The target is a Thoeris anti-defense 2-like domain-containing protein from Xenorhabdus.

Target sequence: MSEISKPENMNASLKCPFNPDQYRDYGADIIVPAGSFAWALSKVYLGKQLYRNGWNAPKEHMRLAYESVANNSEGNGDGPAYIEKSDQDGYWFPWKPTQEDLMACDWKLL

Starting minibinder sequence: SKEEIKKEVREKLYMFLNNGIPASEARIYISKLSPEAREIMKEALEKILSRIEPSFFRAKERKKAIKEYLEILENQ

Computed backbone of the complex, before any changes:
Amino acid sequence: MSEISKPENMNASLKCPFNPDQYRDYGADIIVPAGSFAWALSKVYLGKQLYRNGWNAPKEHMRLAYESVANNSEGNGDGPAYIEKSDQDGYWFPWKPTQEDLMACDWKLL
Amino acid sequence: SKEEIKKEVREKLYMFLNNGIPASEARIYISKLSPEAREIMKEALEKILSRIEPSFFRAKERKKAIKEYLEILENQ
């Protein structure tokens, strides 16, 4: 049984439903819609910083980060890559996307 | 100003946690801080610790490091 909740309190991901018809595969090239997570992830891997409409930008955004192999102040980010997100106070945490993040189309460049 | 100290603390704590700075090195840095900066650092570490979820990448390692840094701050 569905809930009686009303659409007027929907987040941005519900206003921009996933549309697989916007994805094209031309063999050597794959085209993804701007604002999709696939698009956002590619931009992050290229060193860009991204956010969603519901985040408190510019303070809250995601970016690519690297661990340091050396456990000292001489570390220079030569370890494994991961994605991190800043919180409302500007502290950075490893980011774990929600299903809503993965299916969103409201990703934006900072 | 206080806001400048907060910014420096955020940046230093990021380096500490991302690089896994050992307690011996962190103690040297902390020993040079003013009492106000130490209090701001303690508050920041407590906030970060409370916001780490068990499913975060390397959560246990980050929590352990934060607890070690807090011990240094408490033993002043």
């Amino acid at each position: 049984m569905s809930e009686i909740s009303k659409p007027e309190n929907m987040n941005a991901s519900l206003k921009c439903p996933f549309n697989p018809d916007q994805y094209r595969d031309y063999g050597a090239d794959i085209i993804v819609p701007a604002g999709s997570f696939a698009w956002a992830l590619s931009k992050v891997y290229l060193g860009k910083q991204l956010y969603r409409n519901g985040w408190n930008a510019p303070k809250e955004h995601m970016r690519l980060a690297y661990e340091s192999v050396a456990n000292n102040s001489e570390g220079n980010g030569d370890g494994p890559a991961y994605i991190e997100k800043s919180d409302q106070d500007g502290y950075w945490f490893p980011w774990k996307p929600t299903q809503e993040d993965l299916m969103a189309c409201d990703w934006k460049l900072l | 100003s206080k806001e400048e100290i907060k910014k420096e603390v955020r940046e230093k704590l990021y380096m500490f946690l991302n690089n896994g700075i050992p307690a011996s090195e962190a103690r040297i840095y902390i020993s040079k801080l003013s009492p106000e900066a130490r209090e701001i650092m303690k508050e920041a570490l407590e906030k970060i610790l409370s916001r780490i979820e068990p499913s975060f990448f390397r959560a246990k390692e980050r929590k352990k490091a934060i607890k070690e840094y807090l011990e240094i701050l408490e033993n002043q």

All structures and binding effects here are computed, not measured.

## Design 1

Q: Does the R10Q variant gain or lose affinity compared with the starting binder?

A: It is predicted to lose affinity. In binder helix 1, Arg10 lies against target Gly90 and Tyr91. The shorter glutamine keeps Tyr91 and hydrogen-bonds to the target's Asp89 backbone, but leaves Gly90. Packing against target Asn72 also disappears.

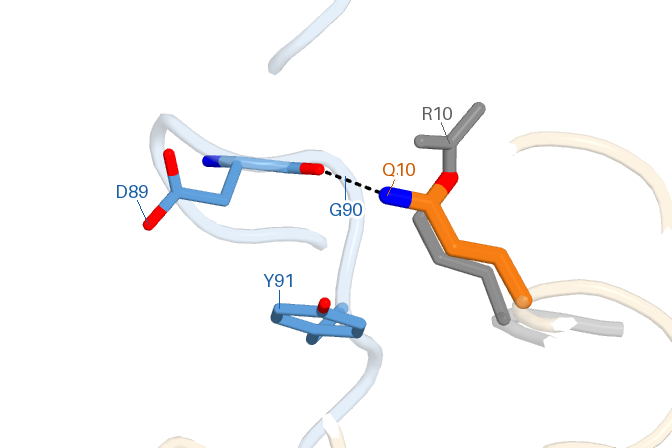
R10Q beside target Asp89, Gly90 and Tyr91, with the old side chain gray, the new one orange and target residues blue. Here and below, any dashes link polar atoms that lie close in one sampled model; the discussion ignores those that don't recur across predictions.

## Design 2

Q: Do E11K, Y14R and N18R make binding less effective?

A: Yes, far less effective in the prediction, which yields no reliable bound arrangement. In binder helix 1, Glu11 has no stable contact, but Tyr14 hydrogen-bonds to target Glu84, and Asn18 to target Tyr66 and Tyr82. Long, positive side chains may disrupt these bonds, though no single substitution can be blamed.

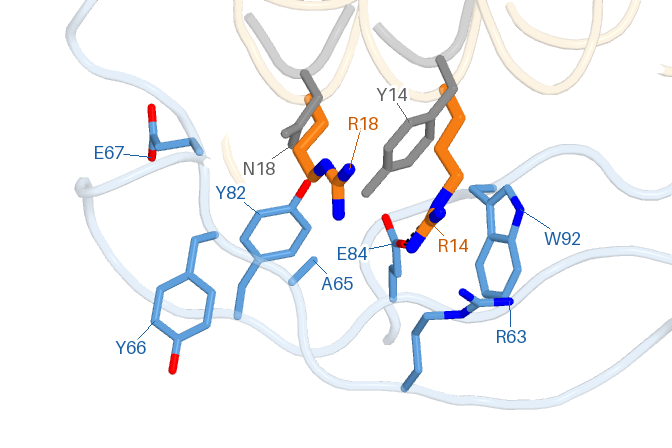
N18R and Y14R with target Tyr66, Tyr82, Glu84 and Trp92.

## Design 3

Q: Is I48F a gain or a loss for binding, in your view?

A: A predicted gain, and the new running best. Ile48, in binder helix 3, touches target Tyr91 and Phe93. Phenylalanine also reaches Trp92, so its larger ring probably covers this aromatic strand better. Next door, binder Lys47 trades contact with Tyr91 for salt bridges to target Asp87 and Asp89.

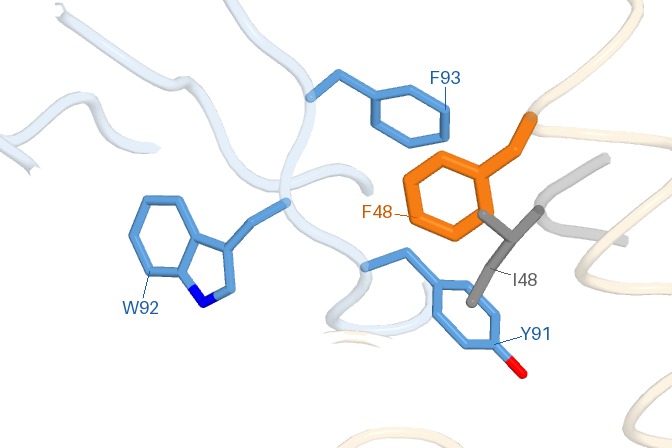
I48F with target Tyr91, Trp92 and Phe93.

## Design 4

Q: Are R10Q, F48Y and R62I likely to hurt the interaction?

A: Yes, they are expected to hurt it badly. Binder Tyr48 keeps the aromatic contacts and adds a hydrogen bond to the target's Trp92 backbone. However, binder Gln10 again leaves target Gly90, and Ile62 in helix 4 lacks arginine's contact with target Pro94. Their separate effects are unknown, although R10Q alone is unfavorable in design 1.

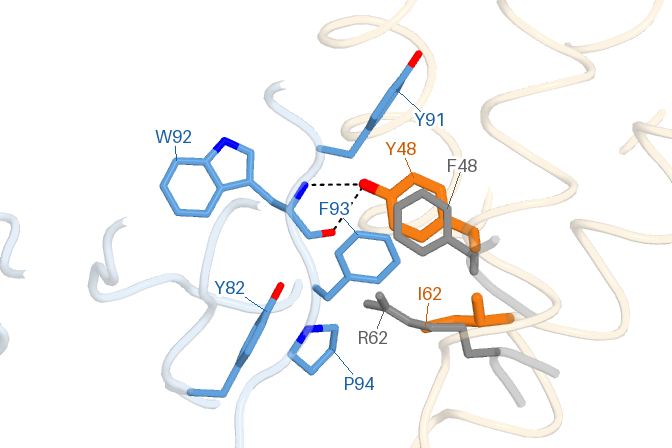
F48Y and R62I with target Tyr91, Trp92, Phe93 and Pro94.

## Design 5

Q: Does the E25L variant gain or lose affinity against the running best?

A: It loses modelled affinity. Neither side chain at this position in binder helix 2 holds a contact with the target, so direct contacts do not explain the result. Elsewhere, packing against target Pro80 and Pro94 lapses, while new contacts form with Tyr91 and Lys96.

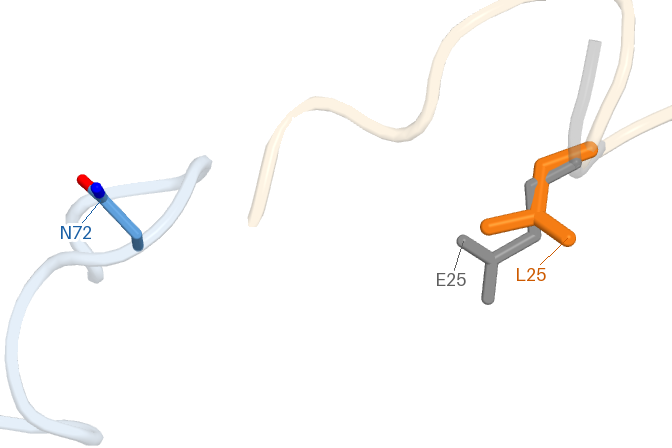
E25L with target Asn72.

## Design 6

Q: Does L13K render the binder less effective?

A: Yes, predicted binding is much poorer, and the complex becomes uncertain. Leu13, in binder helix 1, only grazes target Tyr91. Lysine may put a charge where the binder's fold or the interface edge needs a nonpolar group.

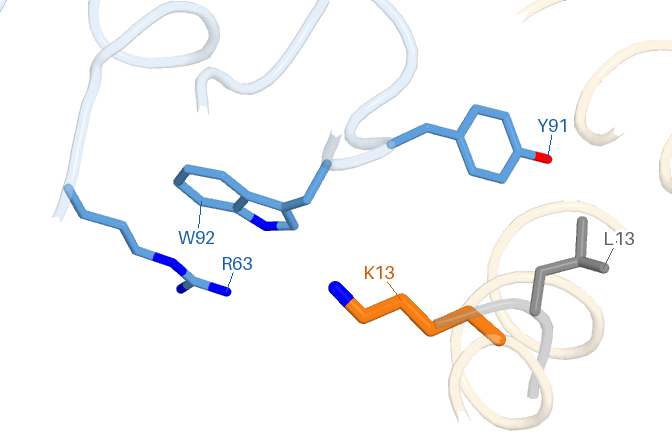
L13K with target Arg63, Tyr91 and Trp92.

## Design 7

Q: Would you call F57R a gain or a loss for binding?

A: A loss, by prediction. Phe57, in the binder loop after helix 3, rests against target Pro80 and Tyr82. Arginine keeps Pro80 but exchanges Tyr82 for Glu67, without forming a salt bridge. A ring probably suits this partly nonpolar patch better.

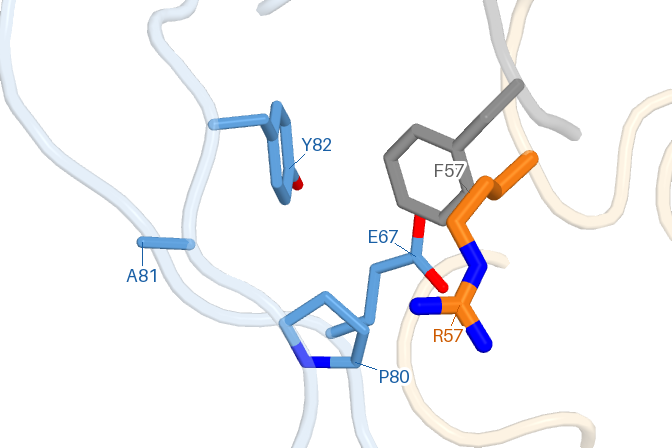
F57R with target Glu67, Pro80 and Tyr82.

## Design 8

Q: Could you tell me whether Y14F is likely to hurt the interaction?

A: Yes, the computed harm is severe, and the binder can no longer be placed reliably. Binder Tyr14 lies against target Glu84 and Trp92 and hydrogen-bonds to Glu84. Phenylalanine lacks only the hydroxyl, which suggests that this bond anchors helix 1.

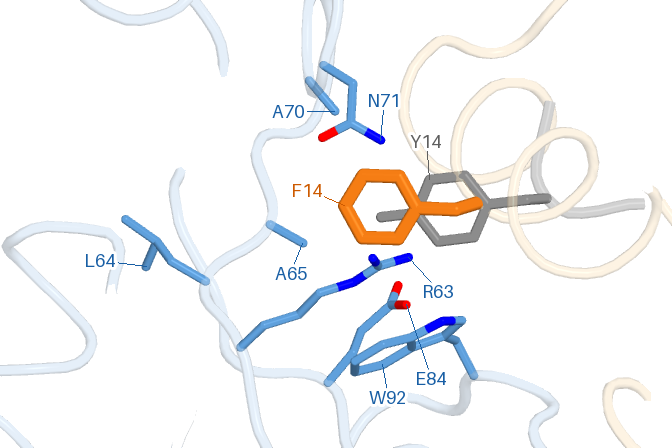
Y14F with target Arg63, Glu84 and Trp92.

## Design 9

Q: Does the G20Q variant gain or lose affinity?

A: It gains predicted affinity, so G20Q joins I48F in the running best. Gly20, in the binder loop after helix 1, has no lasting contact, and glutamine only brushes target Ser68 and Asn76. Hydrogen bonds to target Ser68 and Asp89 disappear elsewhere, leaving the gain unexplained by contacts.

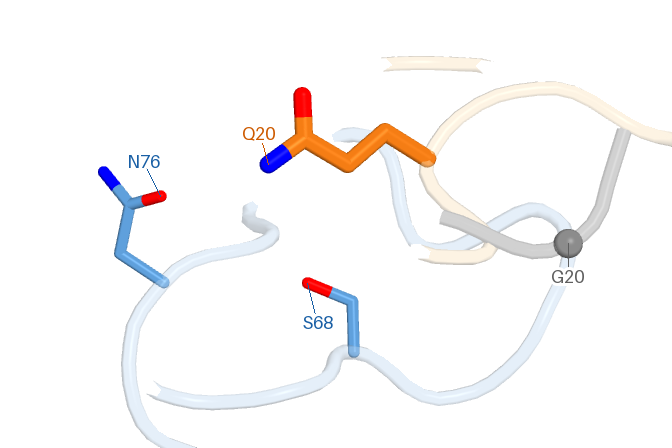
G20Q with target Ser68 and Asn76, the old binder overlaid on the new pose.

## Design 10

Q: Does Y29R make the binder less effective?

A: Yes, less effective as modelled. Neither residue engages the target from this site in binder helix 2. Binder Phe56 shifts from target Tyr82 and Pro94 to Lys96, so the effect may be indirect, through the binder's own shape.

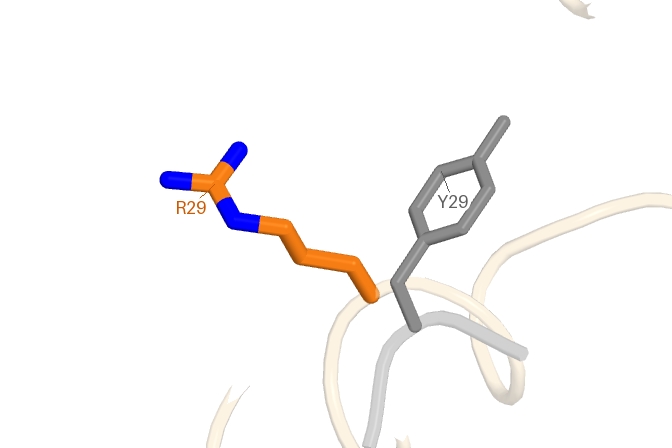
Y29R, with no target residue close enough to draw.

## Design 11

Q: Are N18K, I21L and Y29R together a gain or a loss?

A: Seemingly a loss in computed binding. Binder Lys18 bonds to the target's Tyr66 backbone but gives up asparagine's contacts with Glu67, Ser68 and Tyr82. Binder positions 21 and 29 have no stable contact before or after. Y29R is unfavorable alone, so the lysine need not be responsible.

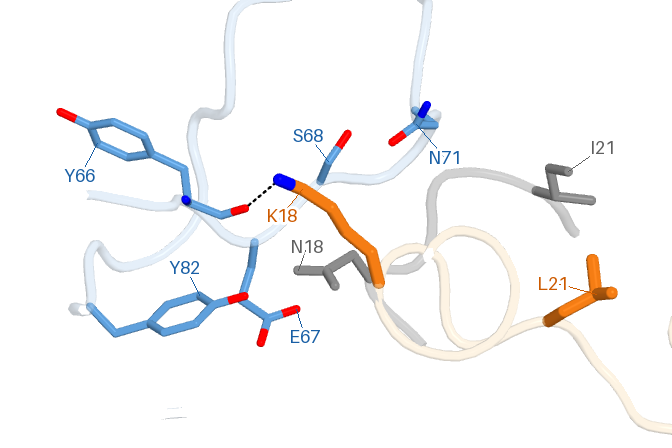
N18K and I21L with target Tyr66, Glu67, Ser68 and Tyr82.

## Design 12

Q: Would R10I, E53A and R62L hurt the interaction?

A: Yes, greatly, according to a prediction that settles on no dependable complex. In the running best, Arg10 touches target Gly90 and Tyr91, while binder Glu53 and Arg62 form salt bridges with target Lys96 and Glu67, respectively. Nonpolar replacements cannot make those bridges, which may contribute.

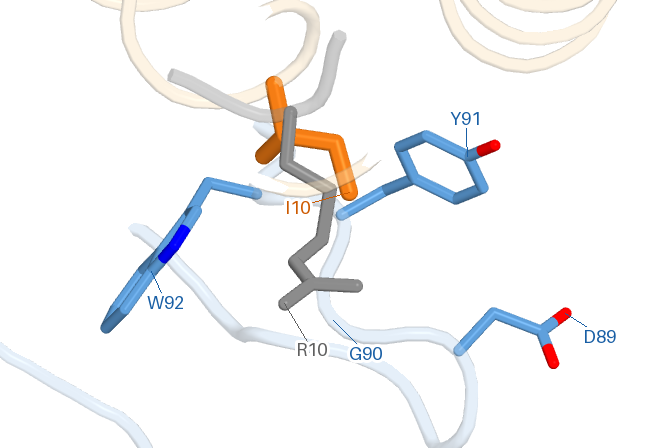
R10I with target Asp89, Gly90, Tyr91 and Trp92.

## Design 13

Q: Does the K47Y variant gain or lose affinity against the running best?

A: It loses a great deal of predicted affinity. Lys47, in binder helix 3, pairs with target Asp87 and Asp89. Tyrosine hydrogen-bonds to Asp87 and adds packing against target Tyr91, but the salt bridges vanish, as does binder Arg51's bridge to Asp87. This acidic patch apparently values charge above extra packing.

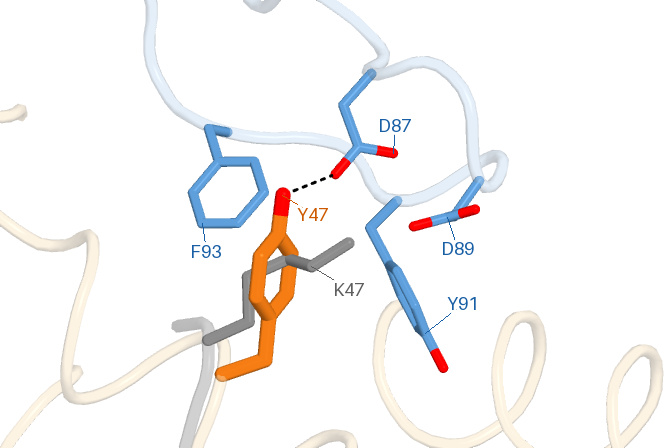
K47Y with target Asp87, Asp89, Tyr91 and Phe93.

## Design 14

Q: Do V9R, R10H and R62Q render the binder less effective?

A: Yes, far less effective by computation, with no trustworthy placement on the target. Binder Val9 skims target Tyr91, which binder Arg10 also contacts. Crowding there, or losing binder Arg62's salt bridge to target Glu67, could each contribute.

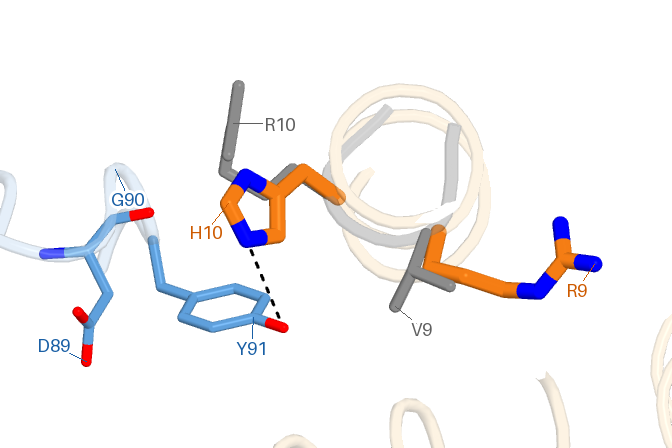
R10H and V9R with target Asp89, Gly90 and Tyr91.

## Design 15

Q: In your view, are N18K, E53D and R62K a gain or a loss?

A: A predicted gain, and all three enter the running best. Binder Lys18 keeps hydrogen bonds to target Ser68 and Tyr82, adds one to the Tyr66 backbone, and lies against Tyr82. Binder Asp53 and Lys62 preserve the salt bridges to target Lys96 and Glu67. Binder Tyr14 also gains a hydrogen bond to target Arg63, and binder Asn19 bonds to target Val69 and Asn71. This richer network may explain the gain, but the credit belongs to the set.

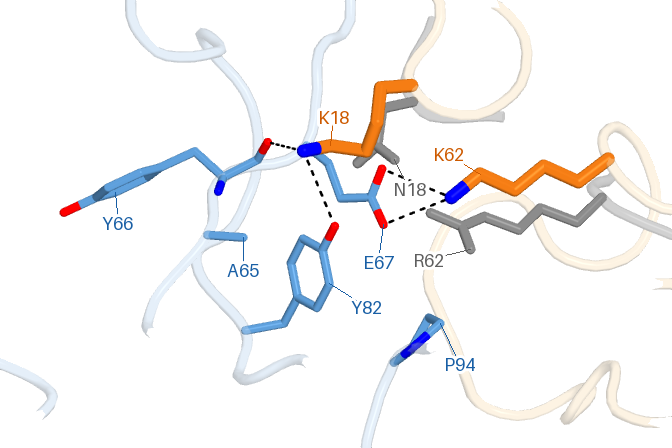
N18K and R62K with target Tyr66, Glu67, Tyr82 and Pro94.

## Design 16

Q: Is R51M likely to hurt the interaction?

A: Yes, it is expected to. Methionine at this site in binder helix 3 keeps arginine's contact with target Phe93 but loses the salt bridge to Asp87. As at binder position 47, positive charge seems to matter.

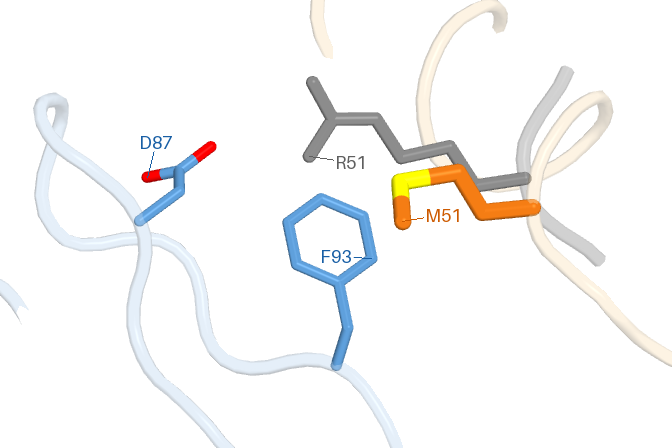
R51M with target Asp87 and Phe93.

## Design 17

Q: Does a variant with N19S, F48Q and F57H gain or lose affinity?

A: Its modelled affinity falls sharply. Binder Ser19 lacks asparagine's hydrogen bonds to target Val69 and Asn71. Binder Gln48 bonds to the target's Trp92 backbone but stops packing against Tyr91 and Trp92, and binder His57 leaves target Val69. Any of these losses could matter.

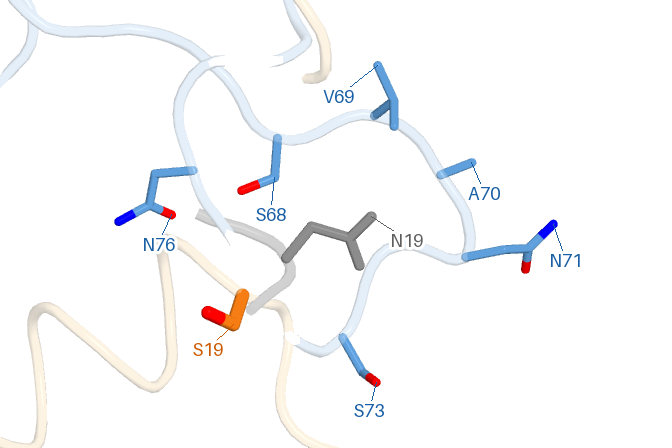
N19S with target Ser68, Val69 and Asn71.

## What the target favors

The overall best is design 15, which carries N18K, G20Q, I48F, E53D and R62K and is predicted to bind far better than the start.

Final sequence: SKEEIKKEVREKLYMFLKNQIPASEARIYISKLSPEAREIMKEALEKFLSRIDPSFFRAKEKKKAIKEYLEILENQ

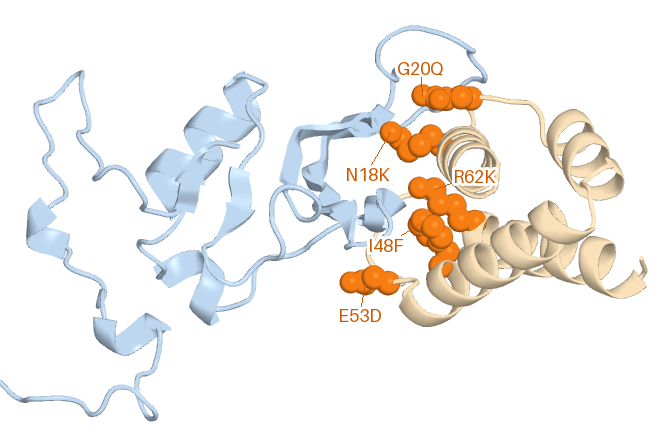
The final complex, with the target pale blue, the binder pale orange and side chains that differ from the start as orange spheres.

The predictions favor aromatic anchors on the binder: Phe48 against target Tyr91, Trp92 and Phe93; Phe57 against target Val69 and Pro80; and Tyr14, with its hydroxyl, at target Glu84 and Arg63. They also favor positive side chains at binder positions 47 and 51, facing the target's acidic Asp87 and Asp89 patch, and arginine at position 10, beside target Gly90 and Tyr91.

Evidence from combined substitutions supports a negative residue at binder position 53 for target Lys96, a positive one at 62 for target Glu67, and hydrogen bonds from binder Lys18 and Asn19 to the target stretch from Tyr66 to Asn71.

The predictions argue against removing that hydroxyl, trading salt bridges for packing, or putting a positive charge at binder position 13 or 57. Little contact does not make a position free to change: binder Gln20, Glu25 and Tyr29 each fare better than the alternative tried.